Designing a nanobody against a Mumia monooxygenase

A phenylalanine on a helix stands out in this site on the antibiotic biosynthesis monooxygenase from Mumia, with small helix residues and a hydrophobic strand nearby. All structures and outcomes here are computed, not measured.

The target sequence is: MVVRRCFAQVTLPLSVARVPLPDNGAARRSRARRSPMTINVVALFTVKEGEGPAFESAIATARPAMLAQEGCERYDLQRRVDDDAAYVLLEAYASGDALRQHGSSAEFTELVAAVTDLLAEPMEVLLLRPVGDQQG

The starting nanobody is: QVQLVESGGGLVRPGGSLRLSCAASGSLSDLLVVGWYRQAPGKQRELVARITDRRDTLYADSVKGRFTISRDNAKNAVYLQMNSLKPEDTAVYYCNAHRIGDTMTFYWGQGTQVTVSS

Predicted starting complex, target first:
Amino acid sequence: MVVRRCFAQVTLPLSVARVPLPDNGAARRSRARRSPMTINVVALFTVKEGEGPAFESAIATARPAMLAQEGCERYDLQRRVDDDAAYVLLEAYASGDALRQHGSSAEFTELVAAVTDLLAEPMEVLLLRPVGDQQG
Amino acid sequence: QVQLVESGGGLVRPGGSLRLSCAASGSLSDLLVVGWYRQAPGKQRELVARITDRRDTLYADSVKGRFTISRDNAKNAVYLQMNSLKPEDTAVYYCNAHRIGDTMTFYWGQGTQVTVSS
């Protein structure tokens, strides 16, 4: 099962080119007033051989604090069925502002410190919006 | 693609000062957070300090009052002023940044050595 390729193929043609968050760094003031829109996140990790338990423990330790952040609605670590070294973190944020607050948080910077040296390659992160009422 | 290059490390006696620089190849205004991490031999990498695009700062307790992080968007650089250095500050110091946009992308420098010894 090639999870990263499927996600990239599904989302790249249109939504990447038109997602306003990256292009709106300079215009964030107007966006903050208009955007209580859900952002779903899929983060893809490949972990070094033997480091799976440490990686799982780091995420499990961080998870209660992440879910306590305003607007963090999901923070669920999954292991791929076909690859014990491959993980997916499923996240949801109530708004773009909640995602930015998460990304700026002490809890997130501490998690980055805890996991960076456990990864075999850089993580890949997809930012997604629900289609209609399909929250996922 | 953003590249981060650290400089300013070296050998210093306890009580001395160093200023680390992190130069970014792209615009700093696109980066949500820029920070300094350190890793001593046999230890996990730890956050030292970080500064956001709004210049909000966060420091590890072990460095509060001694270290100051600042951001100069005109020079595309982030600085860590390290005063009153202690042997416990000996580590490789890494610059890190991340951007939230169409995706979330992380950037790491290669590190610069800081050694505090008498």

Numbering is sequential along each chain, without an antibody scheme. Initially, the binder's CDR3 loop covers that phenylalanine, target Phe108, and the strand. CDR1 and CDR2 meet target Arg100 and Ser104, while the framework reaches from target Thr109 to Asp117. All substitutions are in the binder, and each design is compared with the best so far, called the reference.

After p.Leu32Asp/p.Asp53Glu/p.Asp102Gly, does the binder bind more or less avidly?

Result: Apparently neither; predicted binding looks unchanged. CDR1 position 32 stops resting on target Arg100 and Gly103, and CDR2 position 53 loses its salt bridge to that arginine. CDR3 position 102 still only grazes target Leu127. The starting design remains the reference.

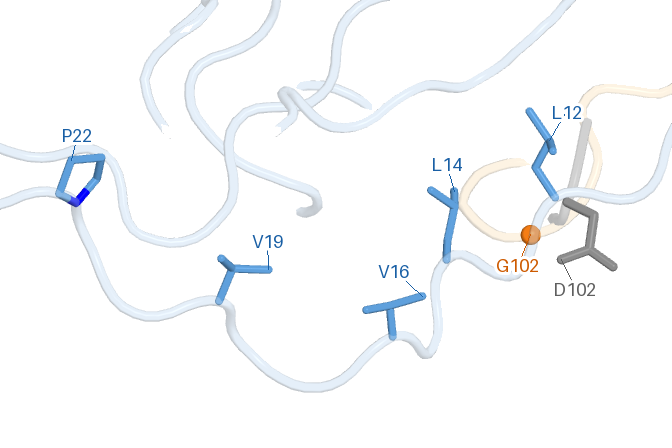
The p.Asp102Gly site, old side chain gray and new residue orange, with target Leu12, Leu14, Val16, Val19 and Pro22 in blue. Only one of the repeated predictions is pictured each time, with dashes for its possible hydrogen bonds; the text follows the consensus of the predictions, so the two can differ.

True or false: p.Phe106Trp would boost affinity for the target?

Result: False; predicted affinity stays level. Either aromatic side chain at this CDR3 position lies against target Phe108 and Met123, so the extra bulk seems merely tolerated.

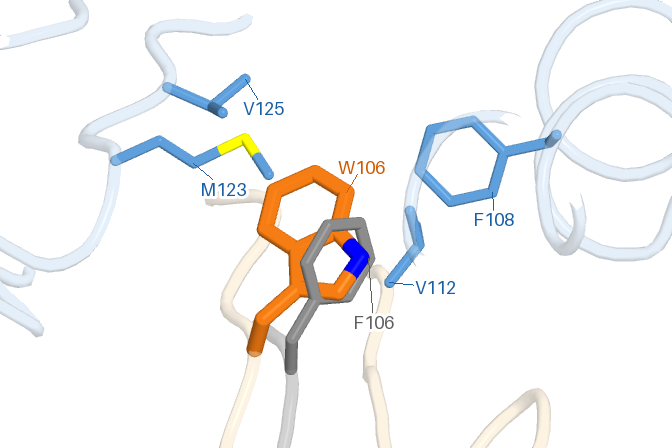
Substitution p.Phe106Trp with target Phe108, Val112, Met123 and Val125.

Could you say whether the binder attaches better after p.Arg54Tyr/p.Gly101Asn/p.Phe106Ala?

Result: No, it is predicted to attach far less well, and cannot be placed reliably. Binder Arg54 and Gly101 make little contact in the reference, so losing the ring against target Phe108 and Met123 is a plausible but unisolated cause.

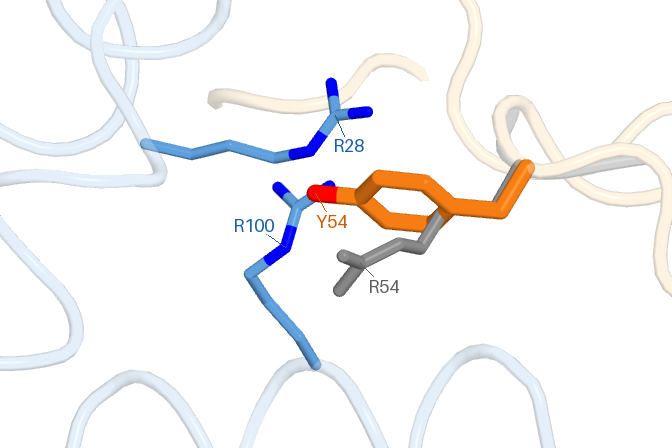
Substitution p.Arg54Tyr, overlaid on the reference pose, with target Arg28 and Arg100.

After p.Leu32Gly, is binding more or less avid?

Result: Far less avid, the prediction suggests. Leucine's packing against target Arg100 and Gly103 is removed, and no dependable pose emerges. Glycine may make CDR1 too flexible.

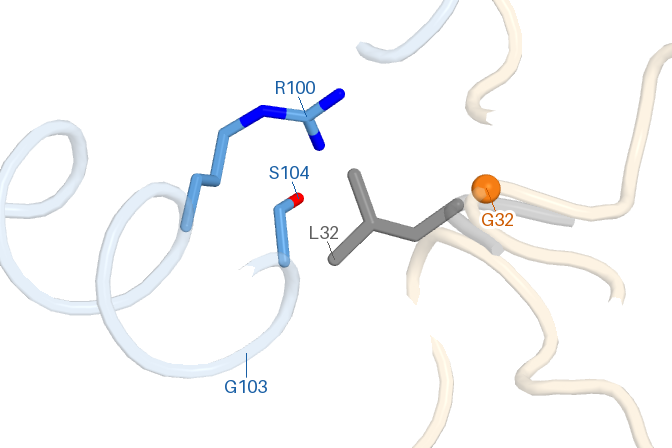
Substitution p.Leu32Gly, overlaid on the reference pose, with target Arg100, Gly103 and Ser104.

True or false: p.Arg50Ile would raise affinity?

Result: False; computed affinity goes down. This CDR2 position trades a hydrogen bond to the target Ser104 backbone for packing against target Thr109, apparently a poor exchange. Binder Thr103 also loses its hydrogen bond to the target Val125 backbone.

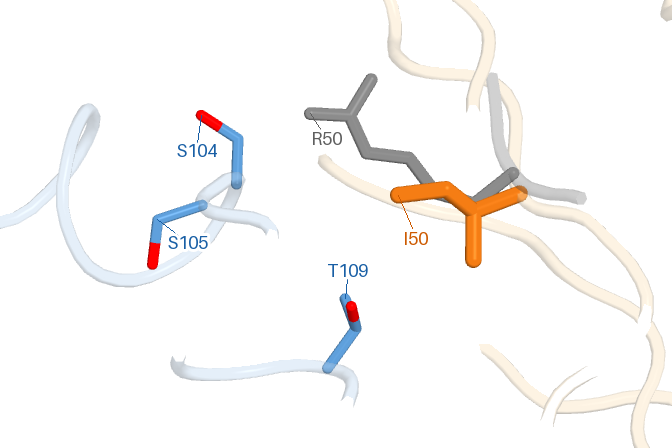
Substitution p.Arg50Ile with target Ser104, Ser105 and Thr109.

Does the binder attach better after p.Arg50Leu?

Result: No, modelled attachment is much poorer, and the pose is uncertain. Leucine's side chain cannot hydrogen-bond to target Ser104 either, though the contacts do not explain why it fares worse than isoleucine.

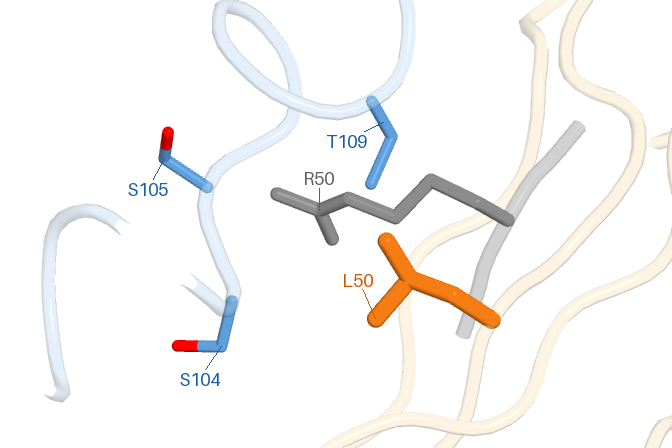
Substitution p.Arg50Leu with target Ser104, Ser105 and Thr109.

After p.Leu32Asp alone, does the binder bind more or less avidly?

Result: More avidly, by prediction, and this becomes the reference. Aspartate gives up leucine's packing and only brushes target Arg100, while binder Asp53 loses its salt bridge there. Binder Tyr37 gains contact with target Val112, but does so in both level designs too. Negative charge near the arginine may help, although the contacts leave this unsettled.

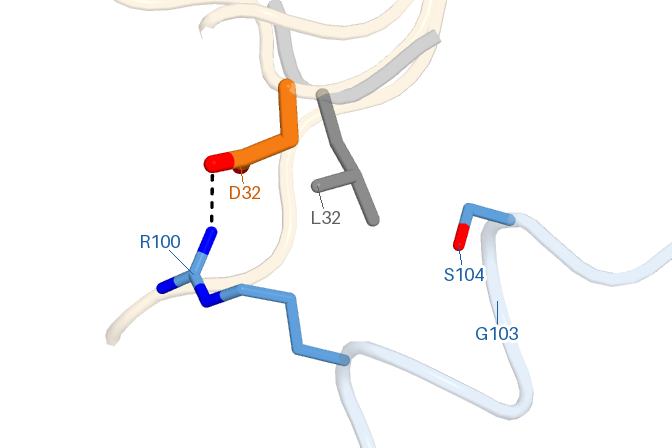
Substitution p.Leu32Asp with target Arg100, Gly103 and Ser104.

True or false: p.Val33Pro would boost affinity?

Result: False; predicted affinity falls sharply, with no trustworthy pose. In CDR1, valine sits against target Ser104. Proline restricts the backbone and removes its amide hydrogen, which may distort the loop.

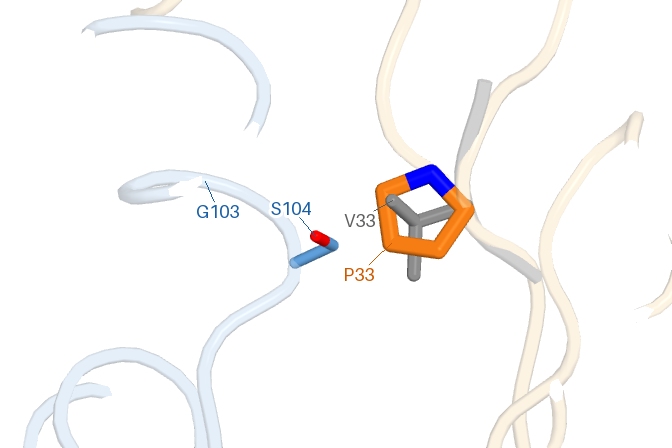
Substitution p.Val33Pro, overlaid on the reference pose, with target Gly103 and Ser104.

With binder Asp32 in place, does p.Arg50Leu improve attachment?

Result: No, predicted attachment is again far poorer, and placement is unreliable. Arginine both touches target Ser104 and hydrogen-bonds to its backbone, and Asp32 apparently cannot compensate for its removal.

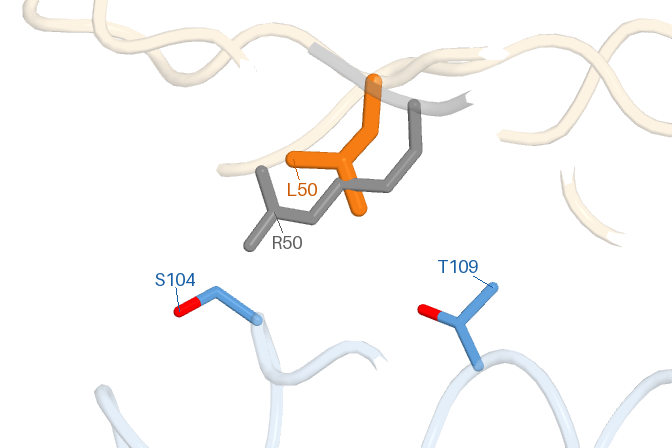
Substitution p.Arg50Leu with target Ser104 and Thr109.

After p.Val33Thr/p.Arg50Lys/p.Leu58Phe, is binding more or less avid?

Result: Much less avid in the prediction, with no clear pose. The design alters two contacts with target Ser104 and CDR2's packing on target Ala106. Keeping a positive charge at position 50 is insufficient here, but no single substitution can be blamed.

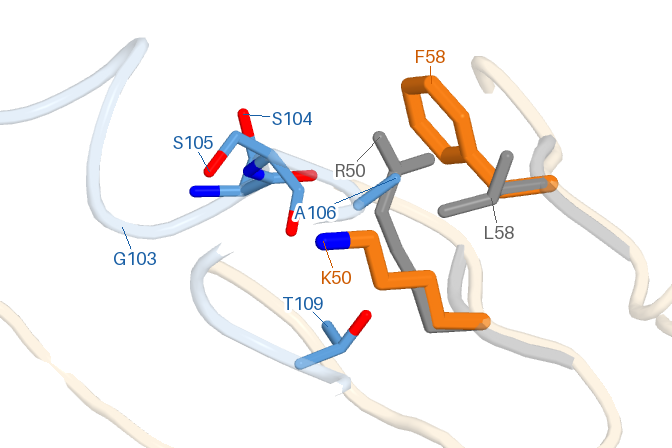
Substitutions p.Arg50Lys/p.Leu58Phe, overlaid on the reference pose, with target Ser104, Ala106 and Thr109.

True or false: p.Val33Leu would increase affinity?

Result: False; modelled affinity drops. Leucine still meets target Ser104, but binder Arg50 no longer packs there, suggesting that the larger side chain crowds its neighbor.

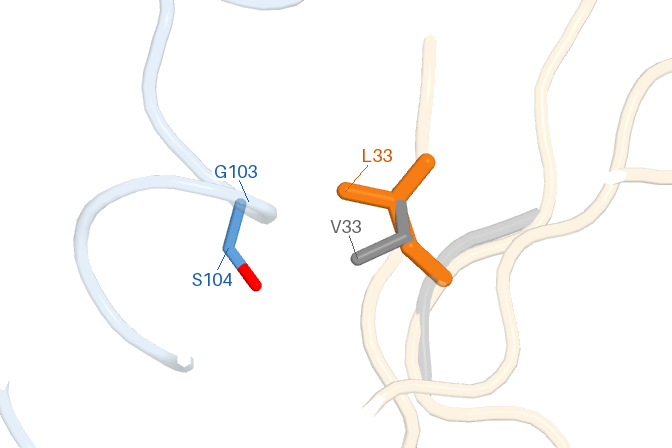
Substitution p.Val33Leu, with the reference overlaid on the new pose, beside target Gly103 and Ser104.

Could you say whether p.Met104Lys makes the binder attach better?

Result: No, it is expected to attach less well. The CDR3 methionine lies against target Phe108, Val125 and Leu127, whereas lysine finds no lasting contact, probably because charge suits this greasy patch poorly. The pose moves, and gains elsewhere, including binder Asp53's restored salt bridge, do not compensate.

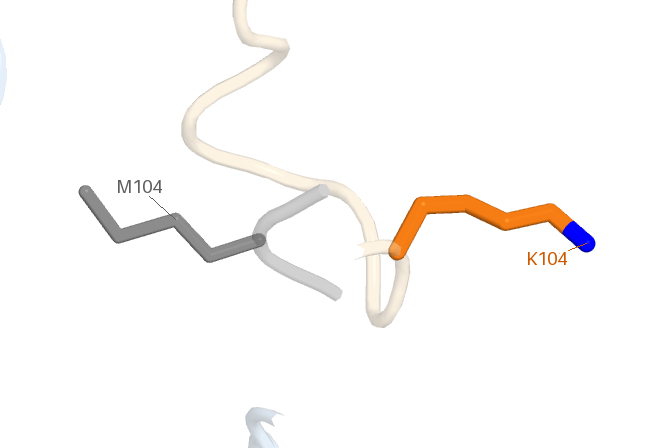
Substitution p.Met104Lys, with the reference overlaid on the new pose and no target residue near enough to draw.

After p.Phe106Lys, does the binder bind more or less avidly?

Result: Far less avidly, it is predicted, with no reliable placement. Replacing the ring against target Phe108 and Met123 would put a charge on a nonpolar surface, probably at a high cost in lost hydration.

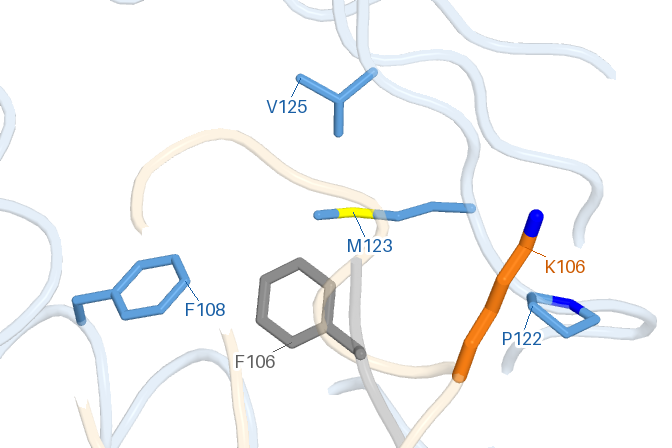
Substitution p.Phe106Lys with target Phe108, Pro122, Met123 and Val125.

True or false: p.Arg54Asp/p.Met104Leu/p.Phe106Leu would boost affinity?

Result: True, predicted affinity goes up, and all three enter the reference. In a shifted pose, binder Leu104 keeps only target Val125 of methionine's partners, and binder Leu106 keeps target Phe108 while trading Met123 for Val112. CDR2 position 54 has no stable contact before or after. The leucines preserve the hydrophobic character, but credit cannot be divided among the three.

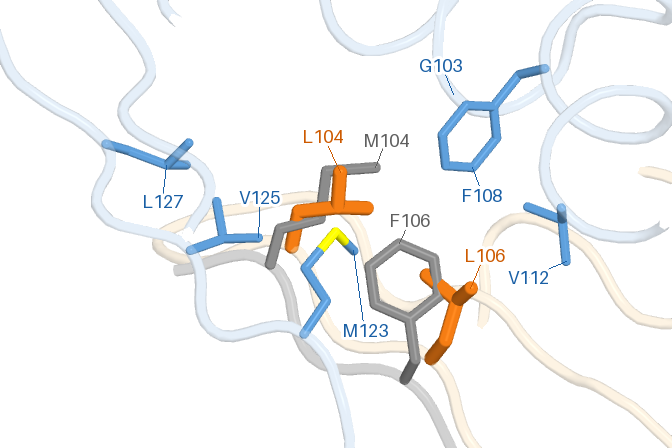
Substitutions p.Met104Leu/p.Phe106Leu with target Phe108, Val112, Met123, Val125 and Leu127.

Does the binder attach better after p.Arg50Tyr?

Result: No, computed attachment is much weaker. The binder shifts, and tyrosine leans on target Thr109 instead of hydrogen-bonding to target Ser104. As with isoleucine, packing seems unable to replace that bond.

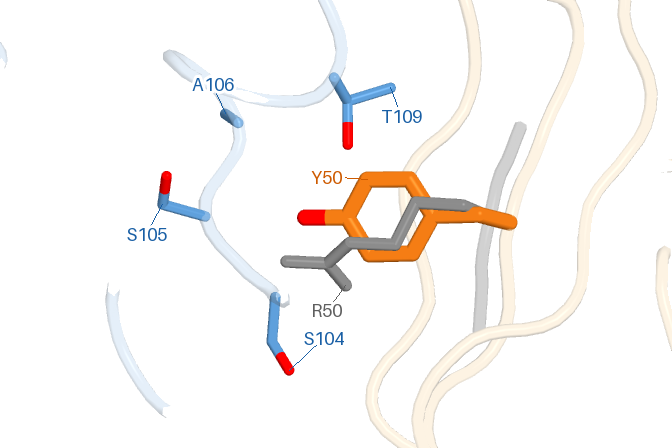
Substitution p.Arg50Tyr with target Ser104, Ser105, Ala106 and Thr109.

After p.Thr52Asp, is binding more or less avid?

Result: Far less avid, as modelled. The CDR2 threonine only skims target Ser104, and aspartate makes no consistent contact in the altered pose. So small a lost contact does not explain so large a drop.

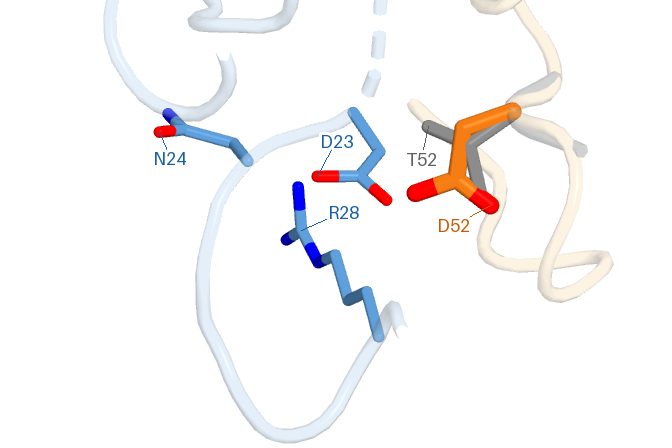
Substitution p.Thr52Asp, with the reference overlaid on the new pose, beside target Asp23, Asn24 and Arg28.

True or false: p.His98Leu would raise affinity?

Result: True, computed affinity rises, making this the reference. The CDR3 histidine hydrogen-bonds to the target Gly103 backbone and touches target Phe108; leucine simply rests against the glycine. The binder resettles, its Arg50 packing on target Ser104 and its Leu106 reaching target Met123, though its Ile100 leaves target Gly103. A better overall fit may outweigh the lost bond.

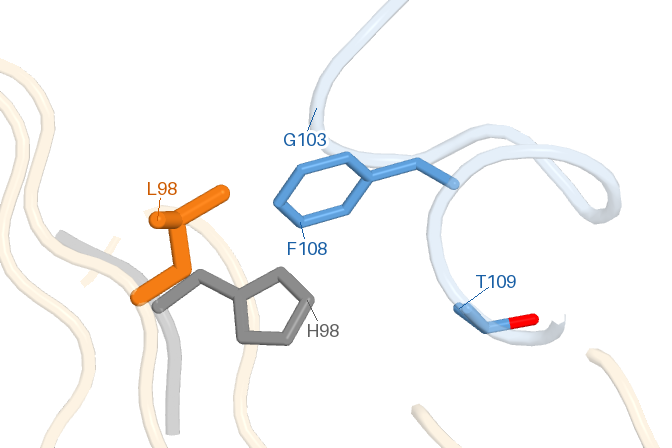
Substitution p.His98Leu with target Gly103, Phe108 and Thr109.

Could you say whether attachment improves after p.Leu98Phe?

Result: No, it is predicted to be far poorer. Phenylalanine keeps target Gly103 and adds target Phe108, but binder Leu106 loses its contact with that ring. The bulkier residue may displace a more useful neighbor.

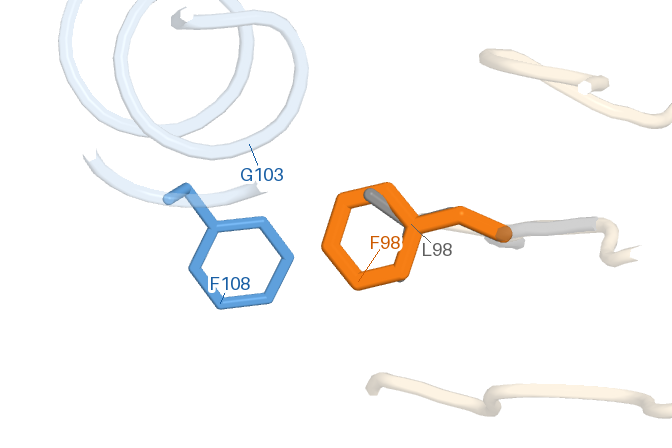
Substitution p.Leu98Phe, with the reference overlaid on the new pose, beside target Gly103 and Phe108.

The best design overall carries p.Leu32Asp/p.Arg54Asp/p.His98Leu/p.Met104Leu/p.Phe106Leu. It is predicted to bind far better than the start, with a confidently modelled interface.

Its sequence is: QVQLVESGGGLVRPGGSLRLSCAASGSLSDLDVVGWYRQAPGKQRELVARITDDRDTLYADSVKGRFTISRDNAKNAVYLQMNSLKPEDTAVYYCNALRIGDTLTLYWGQGTQVTVSS

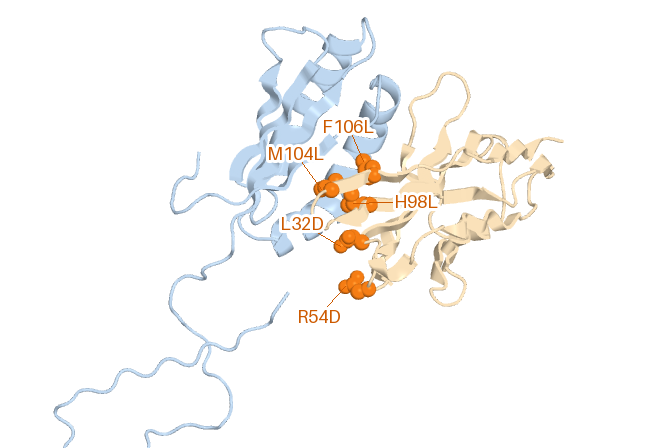
The final complex, target pale blue and binder pale orange, with side chains that differ from the start as orange spheres.

What does this target want from a binder? The predictions favor aspartate at binder position 32, which ends up salt-bridged to target Arg100, and a compact valine at 33 beside an arginine at 50 that hydrogen-bonds to the target Ser104 backbone. In CDR3 they favor hydrophobic side chains: Leu98 against target Gly103, Leu104 against target Val125, and Leu106 across target Phe108, Val112 and Met123.

Other modelled contacts are never varied. Binder Ile100 covers target Leu99 and Arg100, and binder Thr103 bonds to the strand's backbone. Framework Tyr37, Leu47 and Trp108 line the helix, while framework Gln39 and Arg45 engage target Asp117.

In the binder, the predictions disfavor glycine at 32, proline or leucine at 33, replacing Arg50, aspartate at 52, phenylalanine at 98, and lysine at 104 or 106.